# Fitting a nanobody to a phosphopantetheine attachment site

A binder for this site has to cover greasy side chains without stranding the polar groups between them. The target is a phosphopantetheine attachment site from Flavobacteriaceae, possibly one domain of a larger protein. Its helices present Phe30, Leu37, Leu39, Ile40, Ile43 and Phe59 alongside Asp31, Ser36 and Ser57, while loops supply Thr35 and Lys55.

Target sequence: MKSEELSVKSHKLWSDVLSNEKINREEDFFDQGGTSLSLIELISKTKEHFSVSLKASDFEEGLSLEIYEGLILKSMNKEPQKVV

Starting nanobody: EVQLLESGGGLVQPGGSLRLSCAASGRTISSLAIAWFRQAPGKERELVSEISRGGNIYYADSVKGRFTISRDNSKNTLYLQMNSLKPEDTAVYYCNAFELTDDGLTMYWGQGTLVTVSS

Computed backbone of the complex, before any changes:
Amino acid sequence: MKSEELSVKSHKLWSDVLSNEKINREEDFFDQGGTSLSLIELISKTKEHFSVSLKASDFEEGLSLEIYEGLILKSMNKEPQKVV
Amino acid sequence: EVQLLESGGGLVQPGGSLRLSCAASGRTISSLAIAWFRQAPGKERELVSEISRGGNIYYADSVKGRFTISRDNSKNTLYLQMNSLKPEDTAVYYCNAFELTDDGLTMYWGQGTLVTVSS
């Protein structure tokens, strides 16, 4: 996937989940209004839109939009083509 | 395992104050996201306030400036100081702890404490 396309989709998803059109890419999710409920929503929508299951170990260094996008991109580059 | 026990609910007049307490056992609350939710009759349960595991504090817009969340790690207890109470604050208030592990997410709930704000 192109990083530009991922960045647009990720920004929109975070904006929707946080109900905030301005997302700081380096600031932690919880520092930008994130809560347990919005994290649950983020995890669910990440699985829906990107087929990625976020885990606690993925956030040990924090959860910024930059870190999030890196996780999604790594998964997409390694994911085999799904069999129809 | 986390066990949560709420107390401090009751009947109060508009403009009054109450302090809710949530005693936790089984784990230290400093290692969890911990929160107050409420559910009014006929409505969905809503998040009132939360202290994240990193110490960040959230308030719902409807309670900002009136409610204060805090915790006492030495007593393993979460508090909600509710001031300037209004009839629309009438609800059952629940203590909640949230944890995400590699096995999934877990929420722990108390039994709830009723707050009634009425003339």

All structures and binding effects here are computed predictions; none was measured in a laboratory. Numbering is sequential along each chain, without an antibody numbering scheme. Each mutation is in the nanobody, and each mutant is built from and compared with the baseline, the best design so far.

## Tyr58→Phe/Thr101→Tyr

Q: What happens when CDR2 loses a hydroxyl and CDR3 gains a ring?

A: The mutant is a better predicted binder and becomes the baseline. Phe58 rests against the target's Thr35, as tyrosine did, and Tyr101 only grazes the target's Ala56, as threonine did. These nearly identical contacts do not explain the gain.

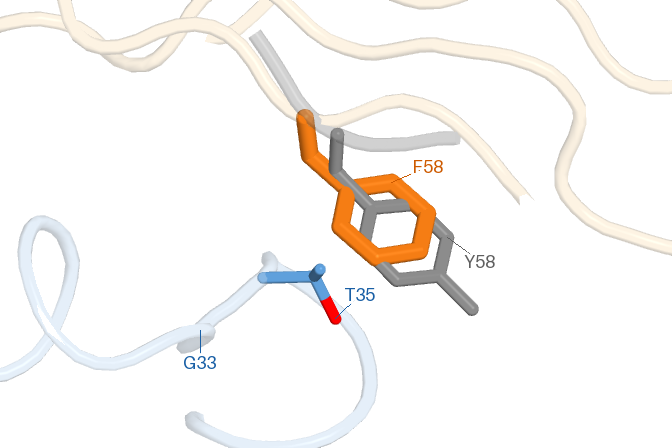
Tyr58→Phe beside Gly33 and Thr35, with the old side chain in gray, the new one in orange and target residues in blue. These views use one predicted model apiece and draw its polar contacts as dashes; only those that persist from model to model count as bonds in the text.

## Phe98→Ser/Asp102→Gln

Q: How does CDR3 fare with one less ring and one less charge?

A: This mutant is expected to be a much weaker binder, and it has no reliable modelled position on the target. Phe98 covered the target's Ser36, Leu39 and Ile40, which serine is probably too small to do. Asp102 lay against the target's Lys55 and hydrogen-bonded to Ser57 and the Ala56 backbone. Either loss could be responsible.

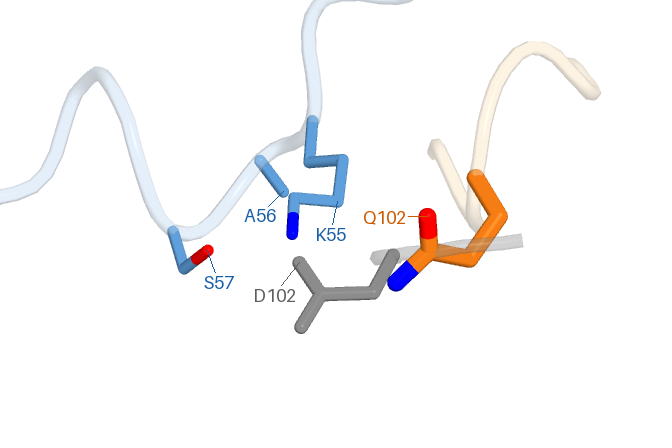
Asp102→Gln near the target's Lys55, Ala56 and Ser57.

## Leu100→Tyr/Tyr101→Val/Asp102→Glu

Q: What comes of reshaping three consecutive CDR3 residues?

A: The result is a far poorer predicted binder, whose placement is uncertain. Leu100 sat against the target's Ile43, Ala56 and Phe59, a nonpolar patch that may not suit tyrosine's hydroxyl. Glutamate keeps Asp102's charge, but its extra length could misalign the hydrogen bonds. Valine replaces a ring that made little contact.

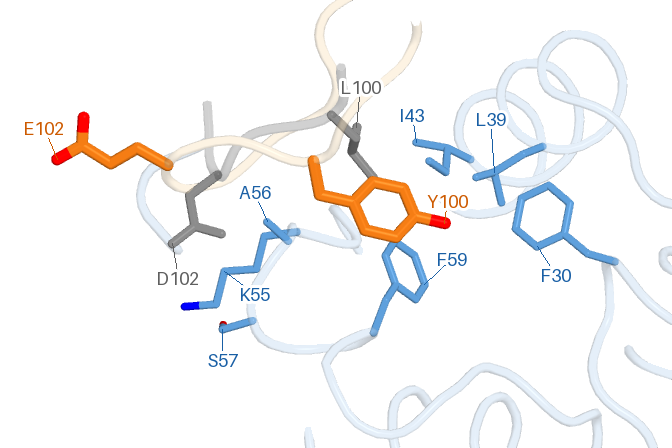
Leu100→Tyr and Asp102→Glu, with target residues including Ile43, Lys55, Ser57 and Phe59.

## Glu50→Asn/Leu100→Lys

Q: What if CDR2 gives up an acid while CDR3 takes on a base?

A: A much weaker binder is expected, with no dependable model of the complex. Glu50 lay against the target's Thr35 and hydrogen-bonded to both the backbone and side chain of Ser36; asparagine may be too short to reach. Lysine would bring a charge to Leu100's greasy patch. The two effects cannot be separated.

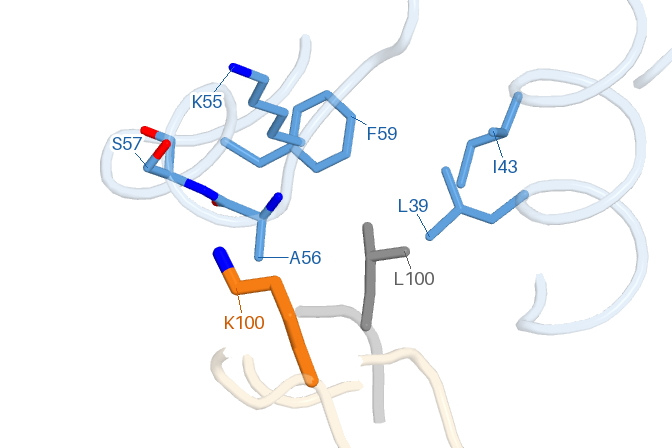
Leu100→Lys, overlaid on the baseline's pose, near the target's Ile43, Ala56 and Phe59.

## Asn56→Arg/Leu105→Tyr

Q: What do larger side chains do at these CDR2 and CDR3 positions?

A: The mutant is expected to be a stronger binder, and both mutations carry forward. Asn56 touched the target's Phe30 and hydrogen-bonded to Asp31. Arg56 lies against both and forms a salt bridge with Asp31. Tyr105 takes over leucine's contact with the target's Ile40. The charge pairing is a plausible source of the gain, though the new ring may contribute.

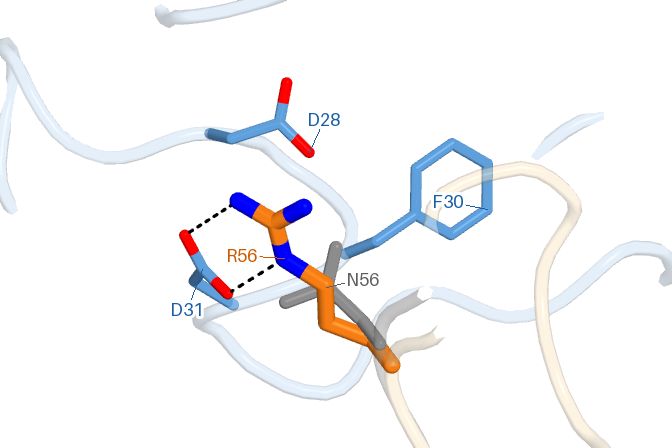
Asn56→Arg beside the target's Asp28, Phe30 and Asp31.

## Arg53→Leu/Phe58→Tyr/Met107→Gln

Q: What if CDR2 position 53 turns nonpolar while 58 and CDR3 position 107 gain polar groups?

A: This is a poorer predicted binder, so the baseline stays. Arg53 had no consistent contact, and Leu53 just brushes the target's Leu39. Tyr58 still meets the target's Thr35. Gln107 still meets Ile40, although an amide probably suits that hydrocarbon less than methionine does. Elsewhere, the nanobody's Asp102 loses its Lys55 contact and its hydrogen bonds to the target backbone.

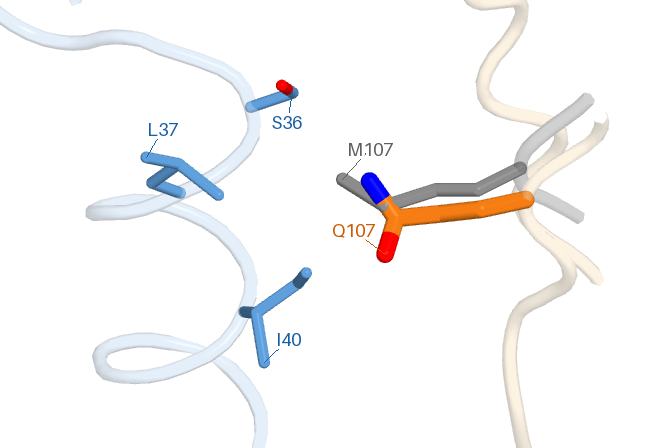
Met107→Gln near the target's Ser36, Leu37 and Ile40.

## Phe98→Tyr/Leu100→Val/Asp102→Thr

Q: How do three modest changes along CDR3 add up?

A: They give a far poorer predicted binder that cannot be placed with confidence. Tyrosine adds a hydroxyl where Phe98 met the target's Ser36, Leu39 and Ile40. Valine shortens Leu100's reach toward Ile43 and Phe59, and threonine removes the carboxylate beside Lys55 and Ser57. Disturbing all three anchors together may be too much.

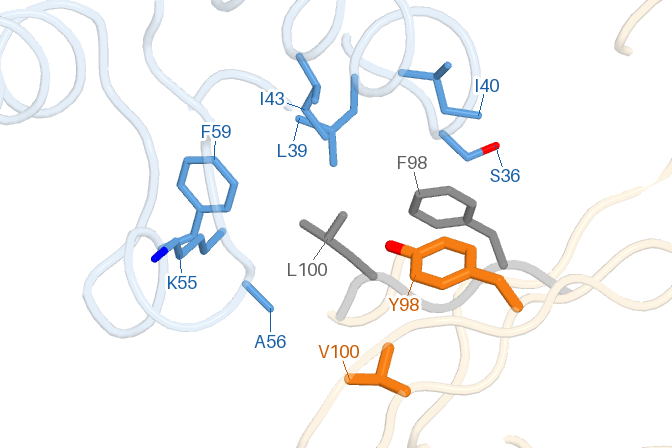
Leu100→Val and Phe98→Tyr, overlaid on the baseline's pose, near the target's Leu39, Ile40, Ile43 and Phe59.

## Phe98→Leu/Tyr101→Ile

Q: What happens when two CDR3 rings become branched aliphatic chains?

A: The mutant is expected to be a much weaker binder. Leu98 keeps phenylalanine's partners, the target's Ser36, Leu39 and Ile40. Ile101 skims Lys55 and Ala56 much as tyrosine did, along with Leu54. Their neighbours change more: the nanobody's Leu100 leaves Ile43, and Asp102 loses its Lys55 contact and its bond to the Ala56 backbone. This suggests that the loop shifts.

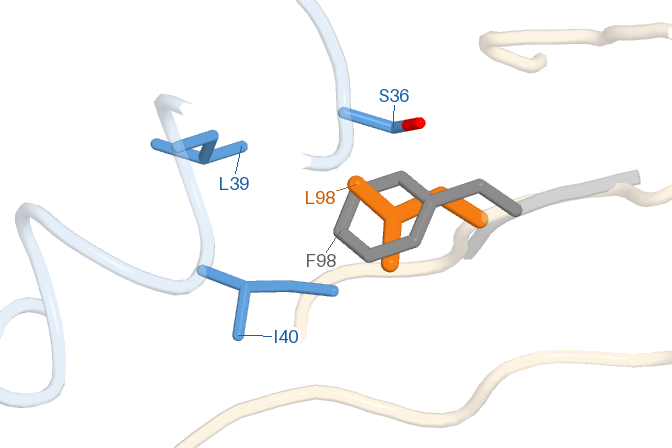
Phe98→Leu against the target's Ser36, Leu39 and Ile40.

## Ser52→Leu/Tyr101→Leu/Asp102→Thr

Q: What is the effect of a leucine in CDR2 and a leucine–threonine pair in CDR3?

A: A weaker binder is expected. Leu52 touches the target's Phe30, as serine did, and Leu101 remains marginal. Thr102 only grazes the target's Lys55 and lacks aspartate's hydrogen bonds to Ala56 and Ser57. The nanobody's Glu50 also loses contact with Thr35. A new salt bridge from its Asp103 to the target's Lys47 apparently does not compensate.

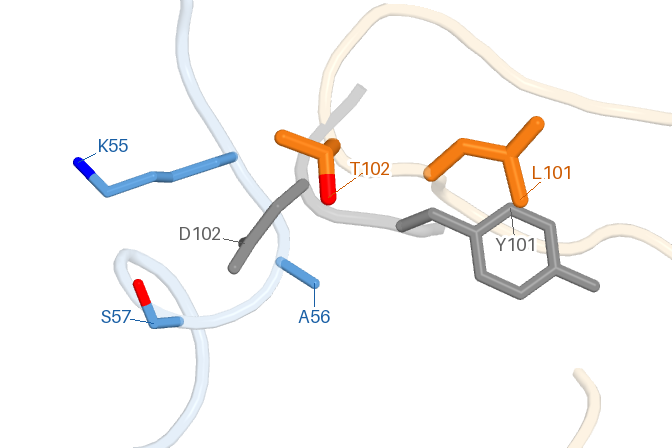
Asp102→Thr and Tyr101→Leu beside the target's Lys55, Ala56 and Ser57.

## Arg56→Met/Leu100→Trp/Tyr105→Ala

Q: What if bulk moves within CDR3 while CDR2 loses a positive charge?

A: The mutant is a poorer predicted binder. Trp100 keeps leucine's partners and spreads onto the target's Leu39, Leu54 and Lys55, while the nanobody's Met107 picks up Ser36. However, Met56 cannot form the Asp31 salt bridge, and Ala105 no longer reaches Ile40. Those losses may mask any benefit from tryptophan.

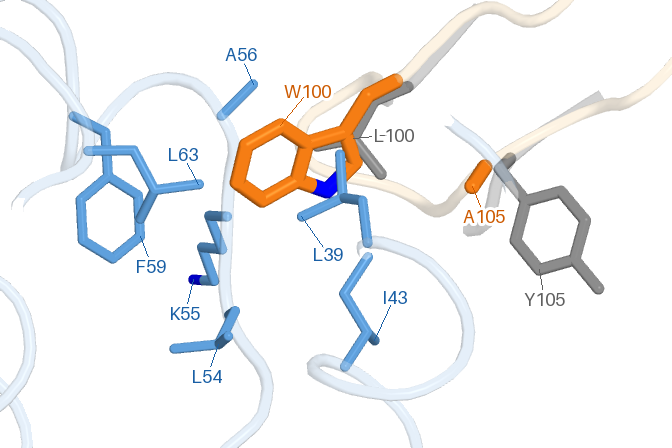
Leu100→Trp and Tyr105→Ala, with target residues including Leu39, Ile43, Leu54 and Phe59.

## Leu32→Tyr/Ser52→Asn/Arg53→Leu

Q: How does a ring in CDR1 combine with an amide and a leucine in CDR2?

A: This combination is a better predicted binder and becomes the new baseline. Asn52 keeps serine's contact with the target's Phe30 and adds hydrogen bonds to the backbone of Phe30 and Gly34. Leu53 settles against Phe30, where arginine had no lasting partner. Position 32 makes no consistent contact before or after.

Elsewhere, the nanobody's Leu47 gains contact with Leu37, while its Arg56 leaves Phe30 and its Leu100 leaves Ile43. The closer fit of positions 52 and 53 plausibly outweighs those losses.

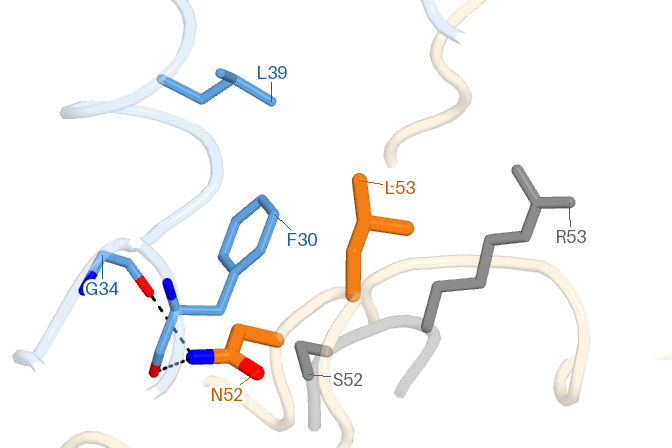
Ser52→Asn and Arg53→Leu near the target's Phe30, Gly34 and Leu39.

## Leu53→Arg/Phe58→Tyr/Met107→Gln

Q: What if two CDR2 positions revert and CDR3 position 107 takes an amide?

A: The mutant is expected to be a far weaker binder. Arg53 gives up leucine's hold on the target's Phe30, and neighbouring Asn52 loses its Phe30 contact and both backbone hydrogen bonds. Leu53 may therefore help seat Asn52. Tyr58 and Gln107 still meet Thr35 and Ile40, but this pair has now appeared in two poorer predicted binders and may share the blame.

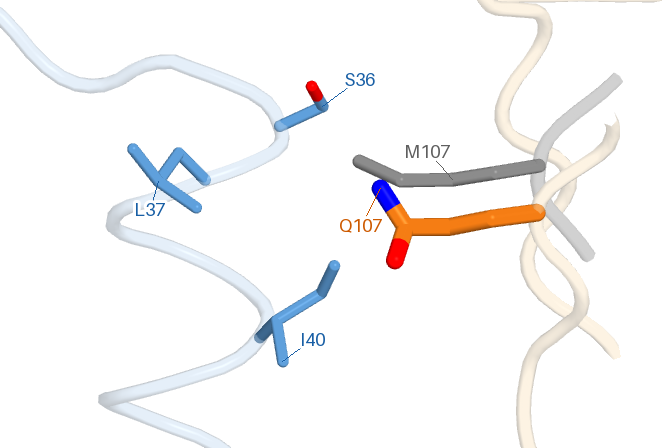
Met107→Gln alongside the target's Ser36, Leu37 and Ile40.

## Phe98→Leu/Tyr101→Thr/Asp103→Glu

Q: How does this baseline respond to two smaller CDR3 residues and a longer acid?

A: Predicted binding is about the same, and the baseline is retained. Leu98 again keeps the target's Ser36, Leu39 and Ile40. Tyr101 had formed a backbone-to-backbone hydrogen bond with Ala56, whereas Thr101 only brushes Lys55 and Ala56. Neither acid at 103 makes lasting contact. Leu98 thus seems tolerable here, so its earlier showing may reflect Ile101 or the different baseline.

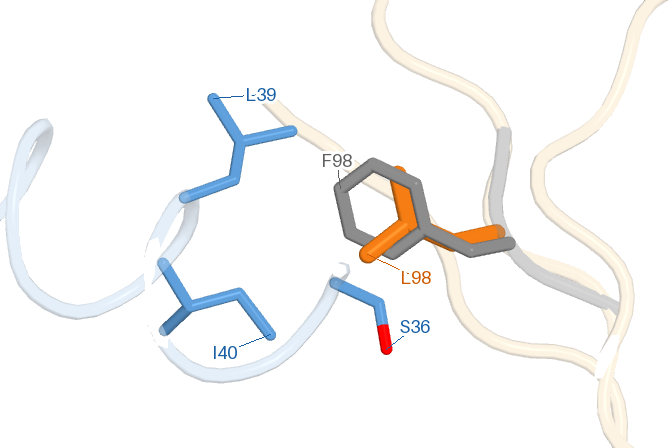
Phe98→Leu next to the target's Ser36, Leu39 and Ile40.

## Arg56→Ile/Phe98→Tyr

Q: What follows from removing a CDR2 charge and adding a CDR3 hydroxyl?

A: A far poorer predicted binder results. Ile56 only skims the target's Phe30 and Asp31, with no salt bridge. Tyr98 gains a hydrogen bond to the Ser36 backbone and stays on Leu39 but loses Ile40, while the nanobody's Leu100 picks up Leu39. The new contacts seem a poor exchange for the charge pair and the Ile40 packing.

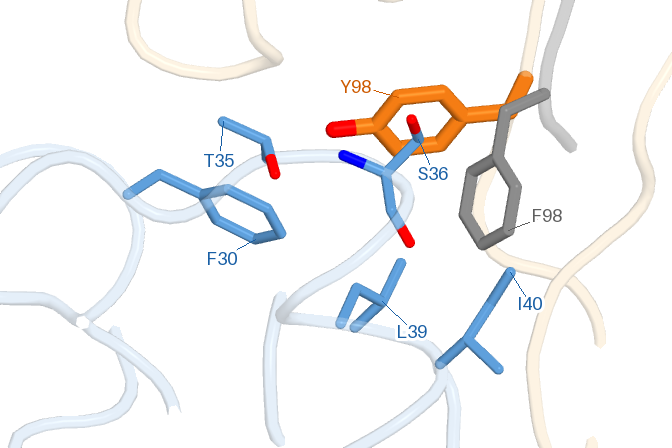
Phe98→Tyr among the target's Phe30, Thr35, Ser36, Leu39 and Ile40.

## Phe58→Thr/Leu100→Ile

Q: What do beta-branched residues do at these CDR2 and CDR3 positions?

A: The mutant is expected to bind about as well as the baseline, which stays in place. Thr58 keeps phenylalanine's contact with the target's Thr35 and adds Gly33. Ile100 meets Ala56 and Phe59 just as leucine did. A ring at 58 appears dispensable, at least in this pairing.

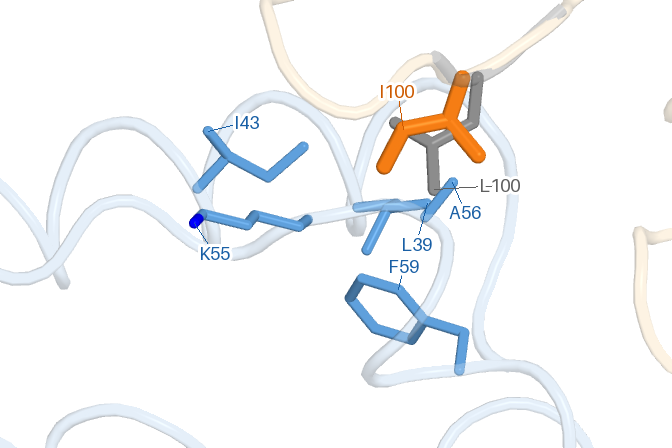
Leu100→Ile near the target's Leu39, Ile43, Ala56 and Phe59.

## Glu50→Gln/Asp102→Phe

Q: What happens when a CDR2 acid and a CDR3 acid both become neutral?

A: This mutant is expected to be a much weaker binder, with no trustworthy modelled arrangement. Glutamine matches Glu50 in length, but replaces a charged oxygen with a hydrogen-bond donor, which could upset the bonds to the target's Ser36. In this baseline Asp102 only grazes Lys55, Ala56 and Ser57. That points toward Glu50, although bulky Phe102 could also disrupt CDR3.

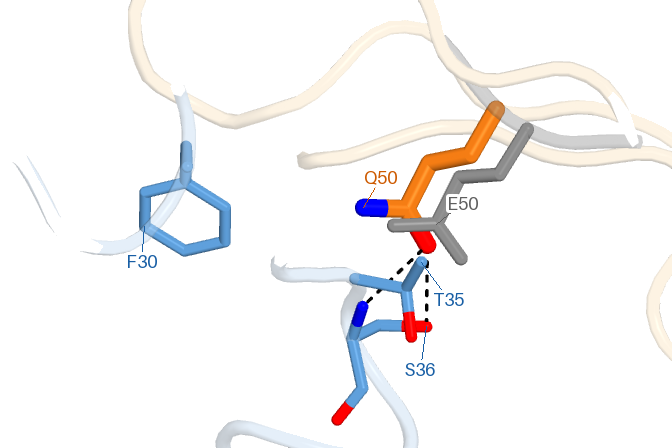
Glu50→Gln beside the target's Phe30, Thr35 and Ser36.

## The resulting nanobody

The best design carries Leu32→Tyr/Ser52→Asn/Arg53→Leu/Asn56→Arg/Tyr58→Phe/Thr101→Tyr/Leu105→Tyr. It is a far better predicted binder than the starting nanobody, and its interface is modelled with confidence.

Final sequence: EVQLLESGGGLVQPGGSLRLSCAASGRTISSYAIAWFRQAPGKERELVSEINLGGRIFYADSVKGRFTISRDNSKNTLYLQMNSLKPEDTAVYYCNAFELYDDGYTMYWGQGTLVTVSS

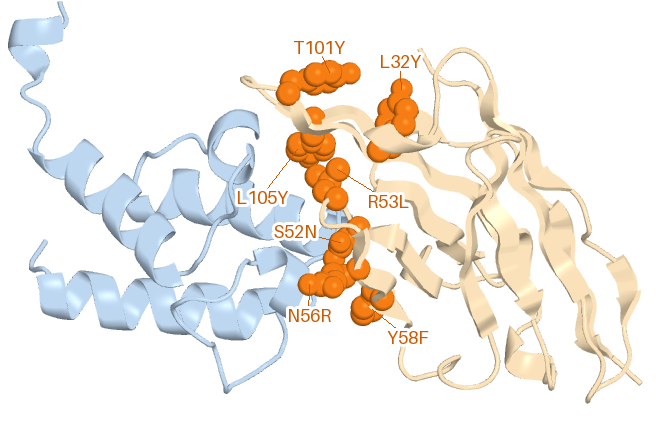
The whole final complex, with the target in pale blue, the nanobody in pale orange and side chains that differ from the start as orange spheres.

## What this target wants from a binder

Because mutations always came in groups, preferences at single positions are inferences. In CDR2, the predictions favor Glu50 hydrogen-bonding to the target's Ser36, Asn52 bonding to the Phe30 and Gly34 backbone, nonpolar Leu53 against Phe30, and positively charged Arg56 opposite Asp31. Position 58, on Thr35, appears to accept phenylalanine or threonine.

In CDR3, they favor hydrophobic cover: phenylalanine, or sometimes leucine, at 98 over the target's Leu39 and Ile40; leucine or isoleucine at 100 against Ala56 and Phe59; and Tyr105 and Met107 on Ile40. Tyr101 bonds to Ala56 through its backbone. The framework's Phe37 and Leu47, never varied, cover the target's Leu37.

The predictions argue against losing the charge at 50 or 56, or placing polar groups at 98, 100 or 107. Asp102 also seems worth keeping despite its faint final contacts, since every mutant that replaces it is a poorer predicted binder.